The starting design was a nanobody (VHH) modelled against muconolactone Delta-isomerase from Pseudomonadota, with all three CDRs and part of its framework set against a target helix and the loops nearby. Every structure and outcome described here was predicted by computer, and none was measured.

Target sequence: MLFMVKIVVRLPGDWPKEKLEQINKSETARSMQFVKEGKLKRIFRIVGQRANFSIWEVNSPEELHATLTSLPLHPYMDVSVFPIMKHTTTEAWEAAHGAMPPFQ

Starting nanobody: QVQLVESGGALVQPGGSLRLSCAASGFTSDIFEMRWYRQAPGKEREWVAGILIPGSFIWYEDSVEGRFTISRDDARNTVYLQMNSLKPEDTAVYYCAAQTLYGGKPSNTYWGQGTQVTVSS

Predicted starting complex, target first:
Amino acid sequence: MLFMVKIVVRLPGDWPKEKLEQINKSETARSMQFVKEGKLKRIFRIVGQRANFSIWEVNSPEELHATLTSLPLHPYMDVSVFPIMKHTTTEAWEAAHGAMPPFQ
Amino acid sequence: QVQLVESGGALVQPGGSLRLSCAASGFTSDIFEMRWYRQAPGKEREWVAGILIPGSFIWYEDSVEGRFTISRDDARNTVYLQMNSLKPEDTAVYYCAAQTLYGGKPSNTYWGQGTQVTVSS
């Protein structure tokens, strides 16, 4: 099952830099592990914000929920989840031309 | 009523070790982070270490990393600070704090009374 997820992170202004650095490293490492497991397919920075759009492939809404709530910063996240699927334009392109053009 | 009680503060020689405890009691809200702070005489209170309860994420201030270890006992709602290789500059009152959730979002921070640690010959 495919999901598009929007995460906006709002942190307290008084966190020491060491805490921020260590949490950011932990979240990056956690996210890279989800990429290795085939769960996190794409992730994009929302320009100018501590926020992202990401594409997840997991077996159920329950699995996605457990995955997102396991993140250290989850209590500071506003999370929006959209179930998504392959668009008919994508299907038509692939039937006619092969793989969709890569991002640049 | 949420209470935090620190214990284990003592006088020790340089290079010595201490274990601080912070027992949480009387809370009805979820605790999502337990923290240690310290305040030396005439100084501002500073962050030392913390543990986020979900996923057990741990962080340290640079001057204590490698010497201090934070841990928790979920069954007793207690957090520990193991302090090794103590230095005179570690002399302070050590405070425990707990950050709770309300509606899944960060809410109140609760403070303990502090425990005195003195590192001196």

Residues are numbered sequentially along each chain, not by an antibody scheme. On one side of the site, binder W47, W59 and F57 lay along the target's stretch from P16 to S26, most of it helical. Binder E33 formed a salt bridge with target K19, which also had the like charge of binder R35 nearby. On the other side, binder F32, L52, L101 and P106 gathered around the target loop carrying P72, P75 and Y76, while binder K105 reached the strand at M77 and D78. Each trial made one or more substitutions in the incumbent, the best binder design up to that point.

Trial 1 made L52D+L101V, changing leucines that rested on target P72 and P75, respectively. The variant came out far behind the starting design in the prediction, and it could not be placed reliably on the target. Proline rings offer nonpolar surface, so a new charge or a shorter side chain may have suited them poorly, though the two effects could not be separated.

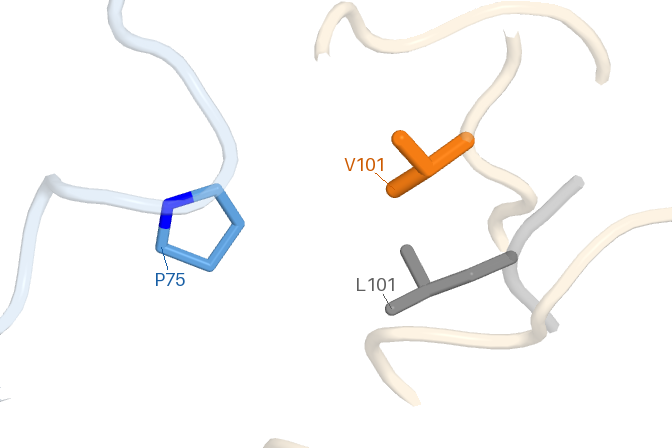
Binder L101V beside target P75, with the old side chain in gray, the new one in orange and the target in blue. Each close-up shows one of several predicted models, with close polar atoms joined by dashes; the description keeps to bonds found in a majority of the models.

In trial 2, E33Q replaced the glutamate paired with target K19. The prediction put it far behind the incumbent, with no dependable binding geometry. Glutamine keeps roughly the size of glutamate but lacks its charge, which suggests that the salt bridge mattered.

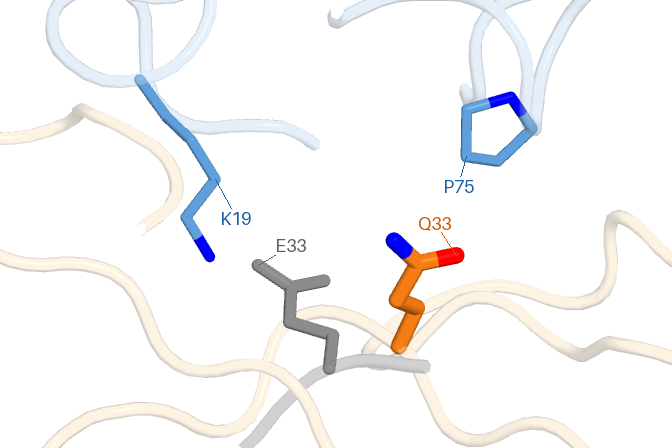
Binder E33Q with target K19 and P75.

Trial 3 tested F57N+L101T. Binder F57 had covered target Q22, I23, S26 and P72, and L101 had met target P75. This pair also came out far behind, and its placement was uncertain. Both substitutions put small polar groups where hydrophobic ones had been, and either could have been responsible.

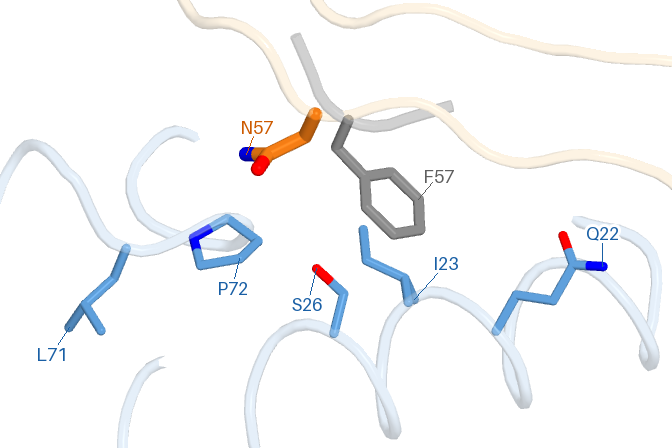
Binder F57N among target Q22, I23, S26, L71 and P72.

Trial 4, F32I+F57S, exchanged two aromatic rings, the first lying against target P75 and Y76 and the second against the helix and P72. The variant fell behind in the prediction, though less steeply than the earlier ones. No trustworthy contacts emerged, so lost ring packing was only a possible explanation.

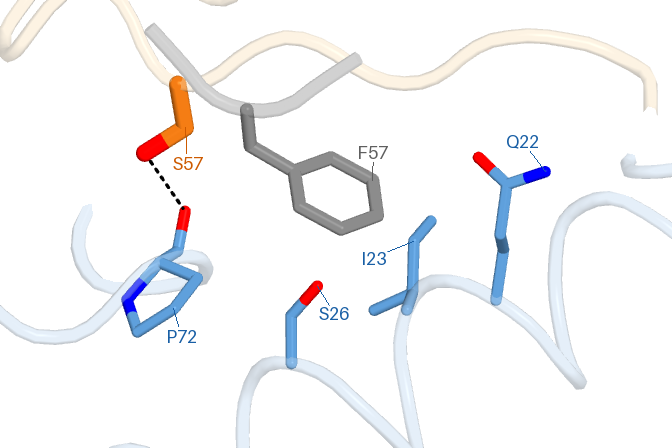
Binder F57S with target Q22, I23, S26 and P72.

Trial 5 made F57V alone, again replacing the ring that touched target Q22, I23, S26 and P72. It came out ahead in the prediction and became the incumbent. Valine kept those same partners, while contacts shifted around it. Binder L52 reached target I23, and binder D62 gained a salt bridge to K17 and a backbone hydrogen bond to E18. Meanwhile binder W47 left target K19, and binder Y60 lost its backbone hydrogen bond to Q22. A compact hydrophobic side chain probably let the nanobody settle more comfortably against the helix.

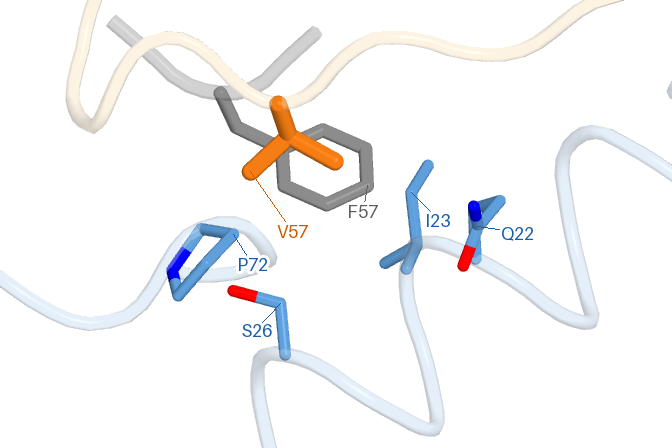
Binder F57V with target Q22, I23, S26 and P72.

Trial 6 introduced E33D, shortening the binder's acidic partner for target K19. Against the new incumbent it came out far behind, and the model found no convincing pose. Aspartate keeps the charge but is one methylene shorter. Taken with E33Q, this suggested that the position needed both charge and reach.

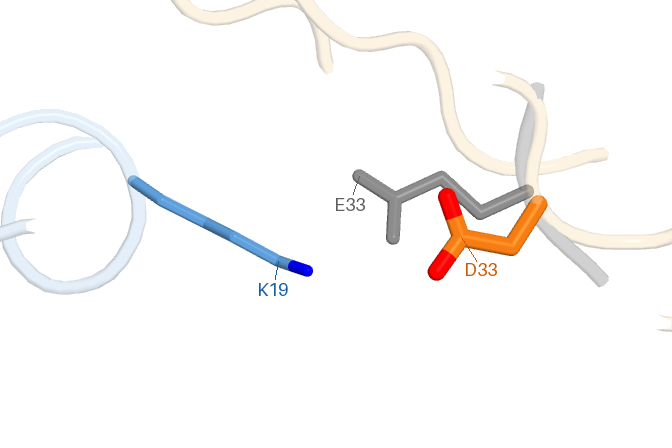
Binder E33D near target K19, overlaid on the earlier design's pose.

In trial 7, V57Y changed the valine nestled among target Q22, I23, S26 and P72. The prediction left this variant far behind, without a reliable arrangement of the two chains. Since valine had also outranked phenylalanine, a large ring probably fitted this spot less well, and tyrosine's hydroxyl may have added crowding.

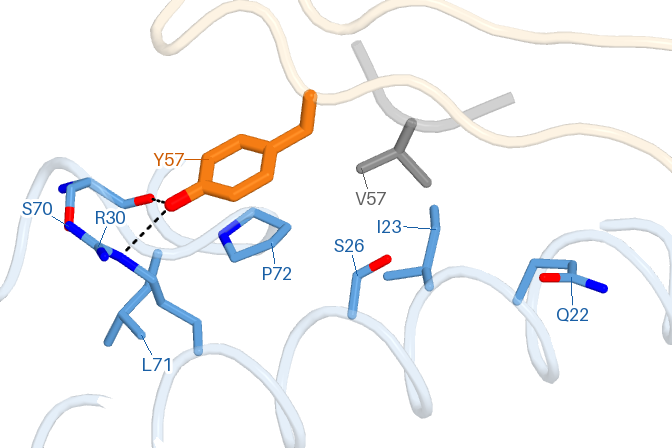
Binder V57Y amid target residues including Q22, I23, S26, R30 and P72.

Trial 8 combined R35Y+L52V. Binder R35 had sat close to the positive charge of target K19, and L52 now leaned on target I23. The pair came out far behind in the prediction. Y35 made no consistent contact with the target, V52 still touched I23, and binder D62 lost its salt bridge to K17 and backbone hydrogen bond to E18. Any relief from removing a like charge was apparently outweighed, but the cost could not be assigned to either substitution.

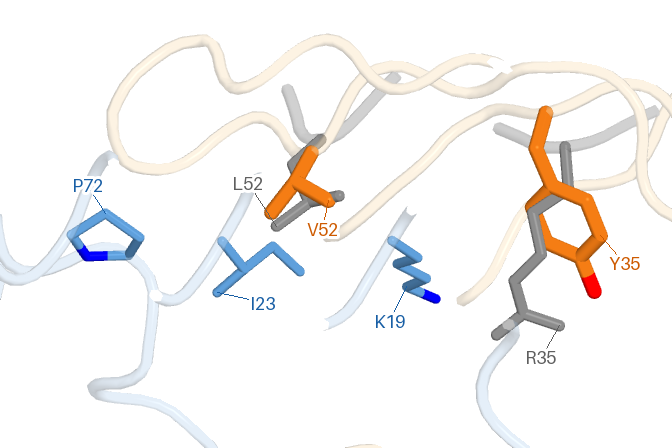
Binder R35Y+L52V with target K19, I23 and P72.

Trial 9 made L101F at the CDR3 leucine that met target P75. It finished far behind the incumbent, and its contacts could not be established. Aromatic rings often stack well on proline, but here the larger, flatter side chain may not have fitted the available space.

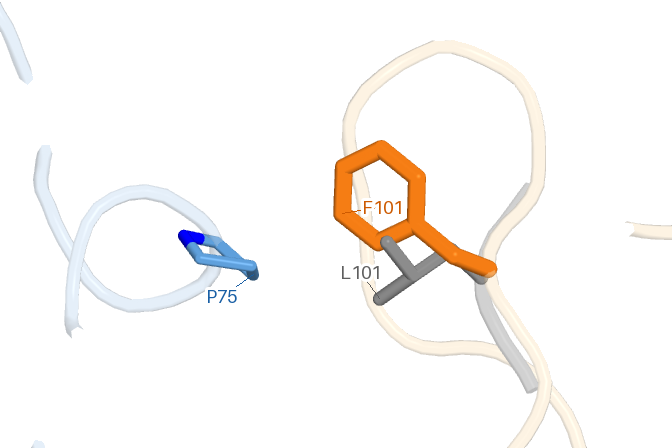
Binder L101F beside target P75, overlaid on the earlier design's pose.

In trial 10, W59D replaced a tryptophan that by then spanned target P16, K19 and Q22. The prediction placed it far behind and gave no settled pose. Aspartate might in principle pair with K19, but it probably could not make up for the broad packing surface of the indole ring.

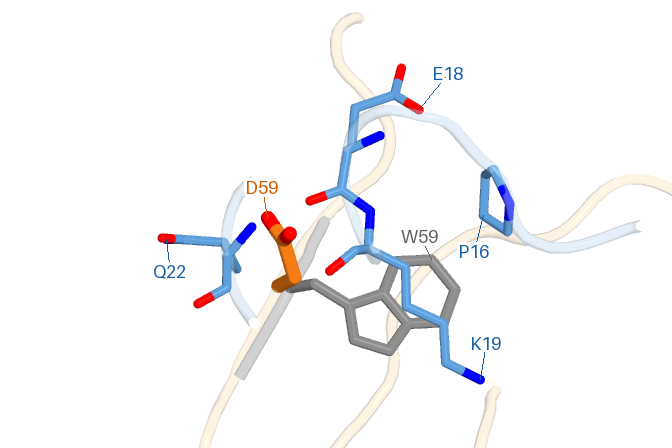
Binder W59D with target P16, E18, K19 and Q22, laid onto the earlier design's pose.

Trial 11 tested G104S+K105Y. Binder G104 had only grazed target P75, while K105 had donated a hydrogen bond to the backbone of target M77. The variant came out far behind, its position on the target unresolved. Losing that bond could have mattered, as could restricting a loop at a flexible glycine.

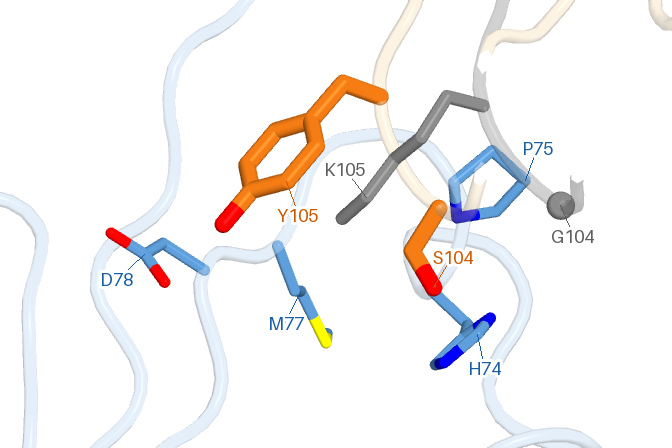
Binder G104S+K105Y with target H74, P75, M77 and D78.

Trial 12, F32Q, changed the ring lying against target P75 and Y76. In the prediction it fell far behind, and no credible complex formed. A flexible polar amide was probably a poor replacement for an aromatic face beside the target's proline and tyrosine rings.

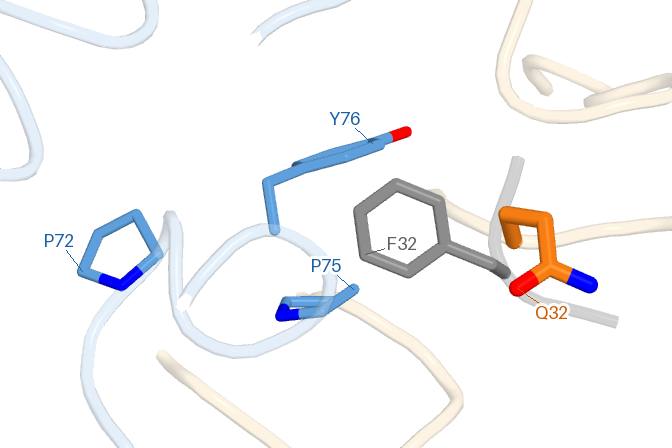
Binder F32Q with target P72, P75 and Y76.

Trial 13 made L52I at the leucine touching target I23. The variant came out ahead in the prediction, so L52I was carried forward with F57V. Isoleucine touched the same target residue, and the contacts therefore did not explain the gain. Branching closer to the backbone may simply have given a better fit.

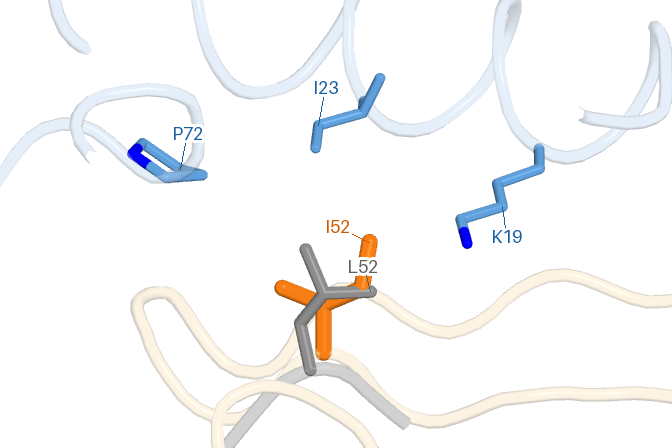
Binder L52I with target K19, I23 and P72.

Trial 14 paired R35Y+W59P, altering the arginine near target K19 and the tryptophan across target P16, K19 and Q22. It came out far behind the incumbent and had no well-defined pose. Proline removes the indole surface and can distort a strand, but R35Y had also appeared in an earlier losing pair, so either might have contributed.

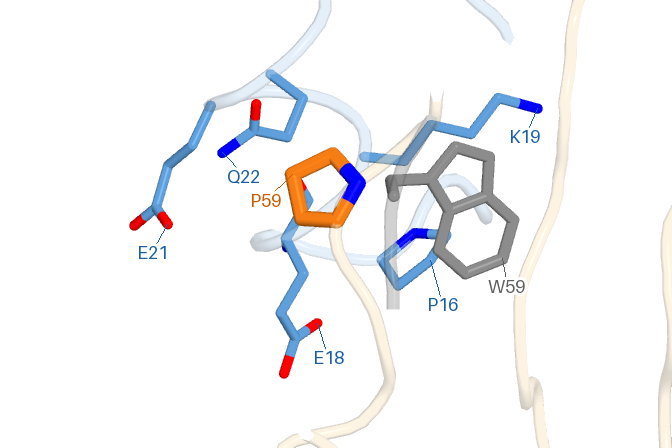
Binder W59P with target P16, E18, K19, E21 and Q22, laid onto the earlier design's pose.

Trial 15 made F32Y+P54I. Binder F32 had rested on target P75 and Y76, whereas P54 had only brushed target P72. The prediction put the pair ahead, and both substitutions entered the incumbent. Y32 kept the ring contacts and added a hydrogen bond to the backbone of target P72, while I54 spread over target S70, L71, P72 and P75. The polar bond and the wider packing were both plausible reasons, but neither substitution was tested alone.

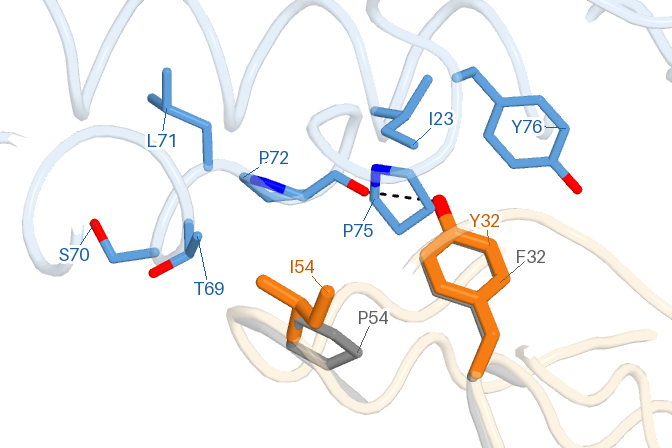
Binder F32Y+P54I amid target residues including S70, L71, P72, P75 and Y76.

In trial 16, Y32P replaced the tyrosine that bonded to the target's P72 backbone and lay against P75 and Y76. This variant came out far behind, with no secure placement. Proline has neither an aromatic ring nor a hydroxyl, and it may also have bent CDR1 out of shape.

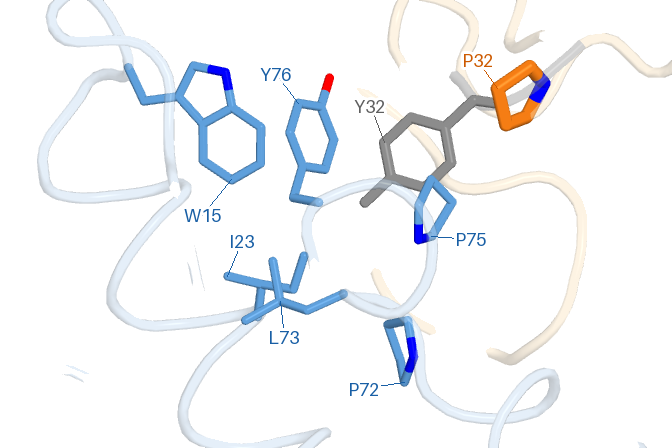
Binder Y32P near target residues including P72, L73, P75 and Y76, overlaid on the earlier design's pose.

Trial 17 tested I54L+P106S. Binder I54 had covered target S70, L71, P72 and P75, and P106 had sat against target P75 and Y76. The pair ended far behind in the prediction. L54 kept the other contacts but no longer reached P75, and S106 also left P75 while still touching Y76. Binder S106 and Q99 both gained hydrogen bonds to target Y76, and binder W47 lost a contact with target D14. The new bonds apparently did not repay the lost packing, although the share of each substitution remained unknown.

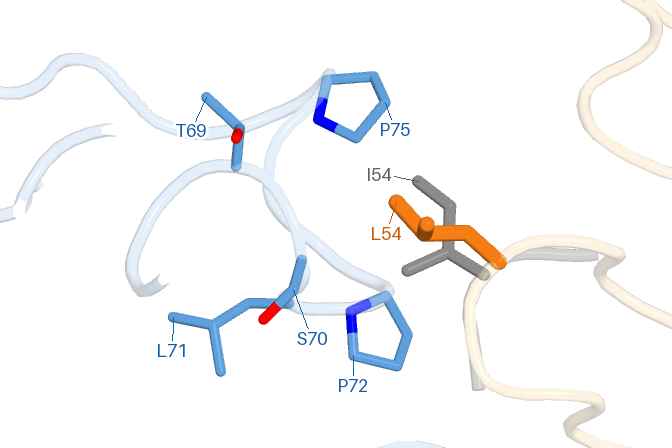
Binder I54L with target T69, S70, L71, P72 and P75.

The best design overall was the one from trial 15, carrying F32Y+L52I+P54I+F57V. It came out far ahead of the starting design in the prediction, and its interface was modelled with confidence.

Final nanobody: QVQLVESGGALVQPGGSLRLSCAASGFTSDIYEMRWYRQAPGKEREWVAGIIIIGSVIWYEDSVEGRFTISRDDARNTVYLQMNSLKPEDTAVYYCAAQTLYGGKPSNTYWGQGTQVTVSS

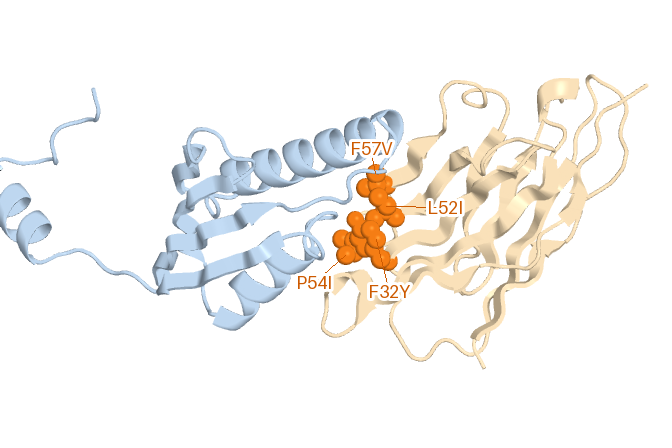
The whole final complex, with the target in pale blue, the binder in pale orange and the side chains that differ from the start as orange spheres.

Around the target's P72, P75 and Y76, the predictions favored close, largely hydrophobic packing. That meant an aromatic ring at binder position 32, with the best result from tyrosine accompanied by isoleucine at 54, and it meant keeping binder L101 and P106 against P75. Along the target helix, they favored compact branched side chains, isoleucine at binder position 52 and valine at 57, together with a broad tryptophan at 59 and a full-length glutamate at 33 for target K19. The best design also kept binder W47 against target D14 and P16, binder D62 paired with K17, and binder K105 bonded to the M77 backbone.

The predictions disfavored neutralizing or shortening binder E33, removing the ring at 32 or 59, and placing a large aromatic at 57 or 101. Small polar residues at 52, 57, 101 or 106 and the replacement of binder R35 also appeared only in variants that fell behind, though always alongside another substitution, which makes that evidence weaker.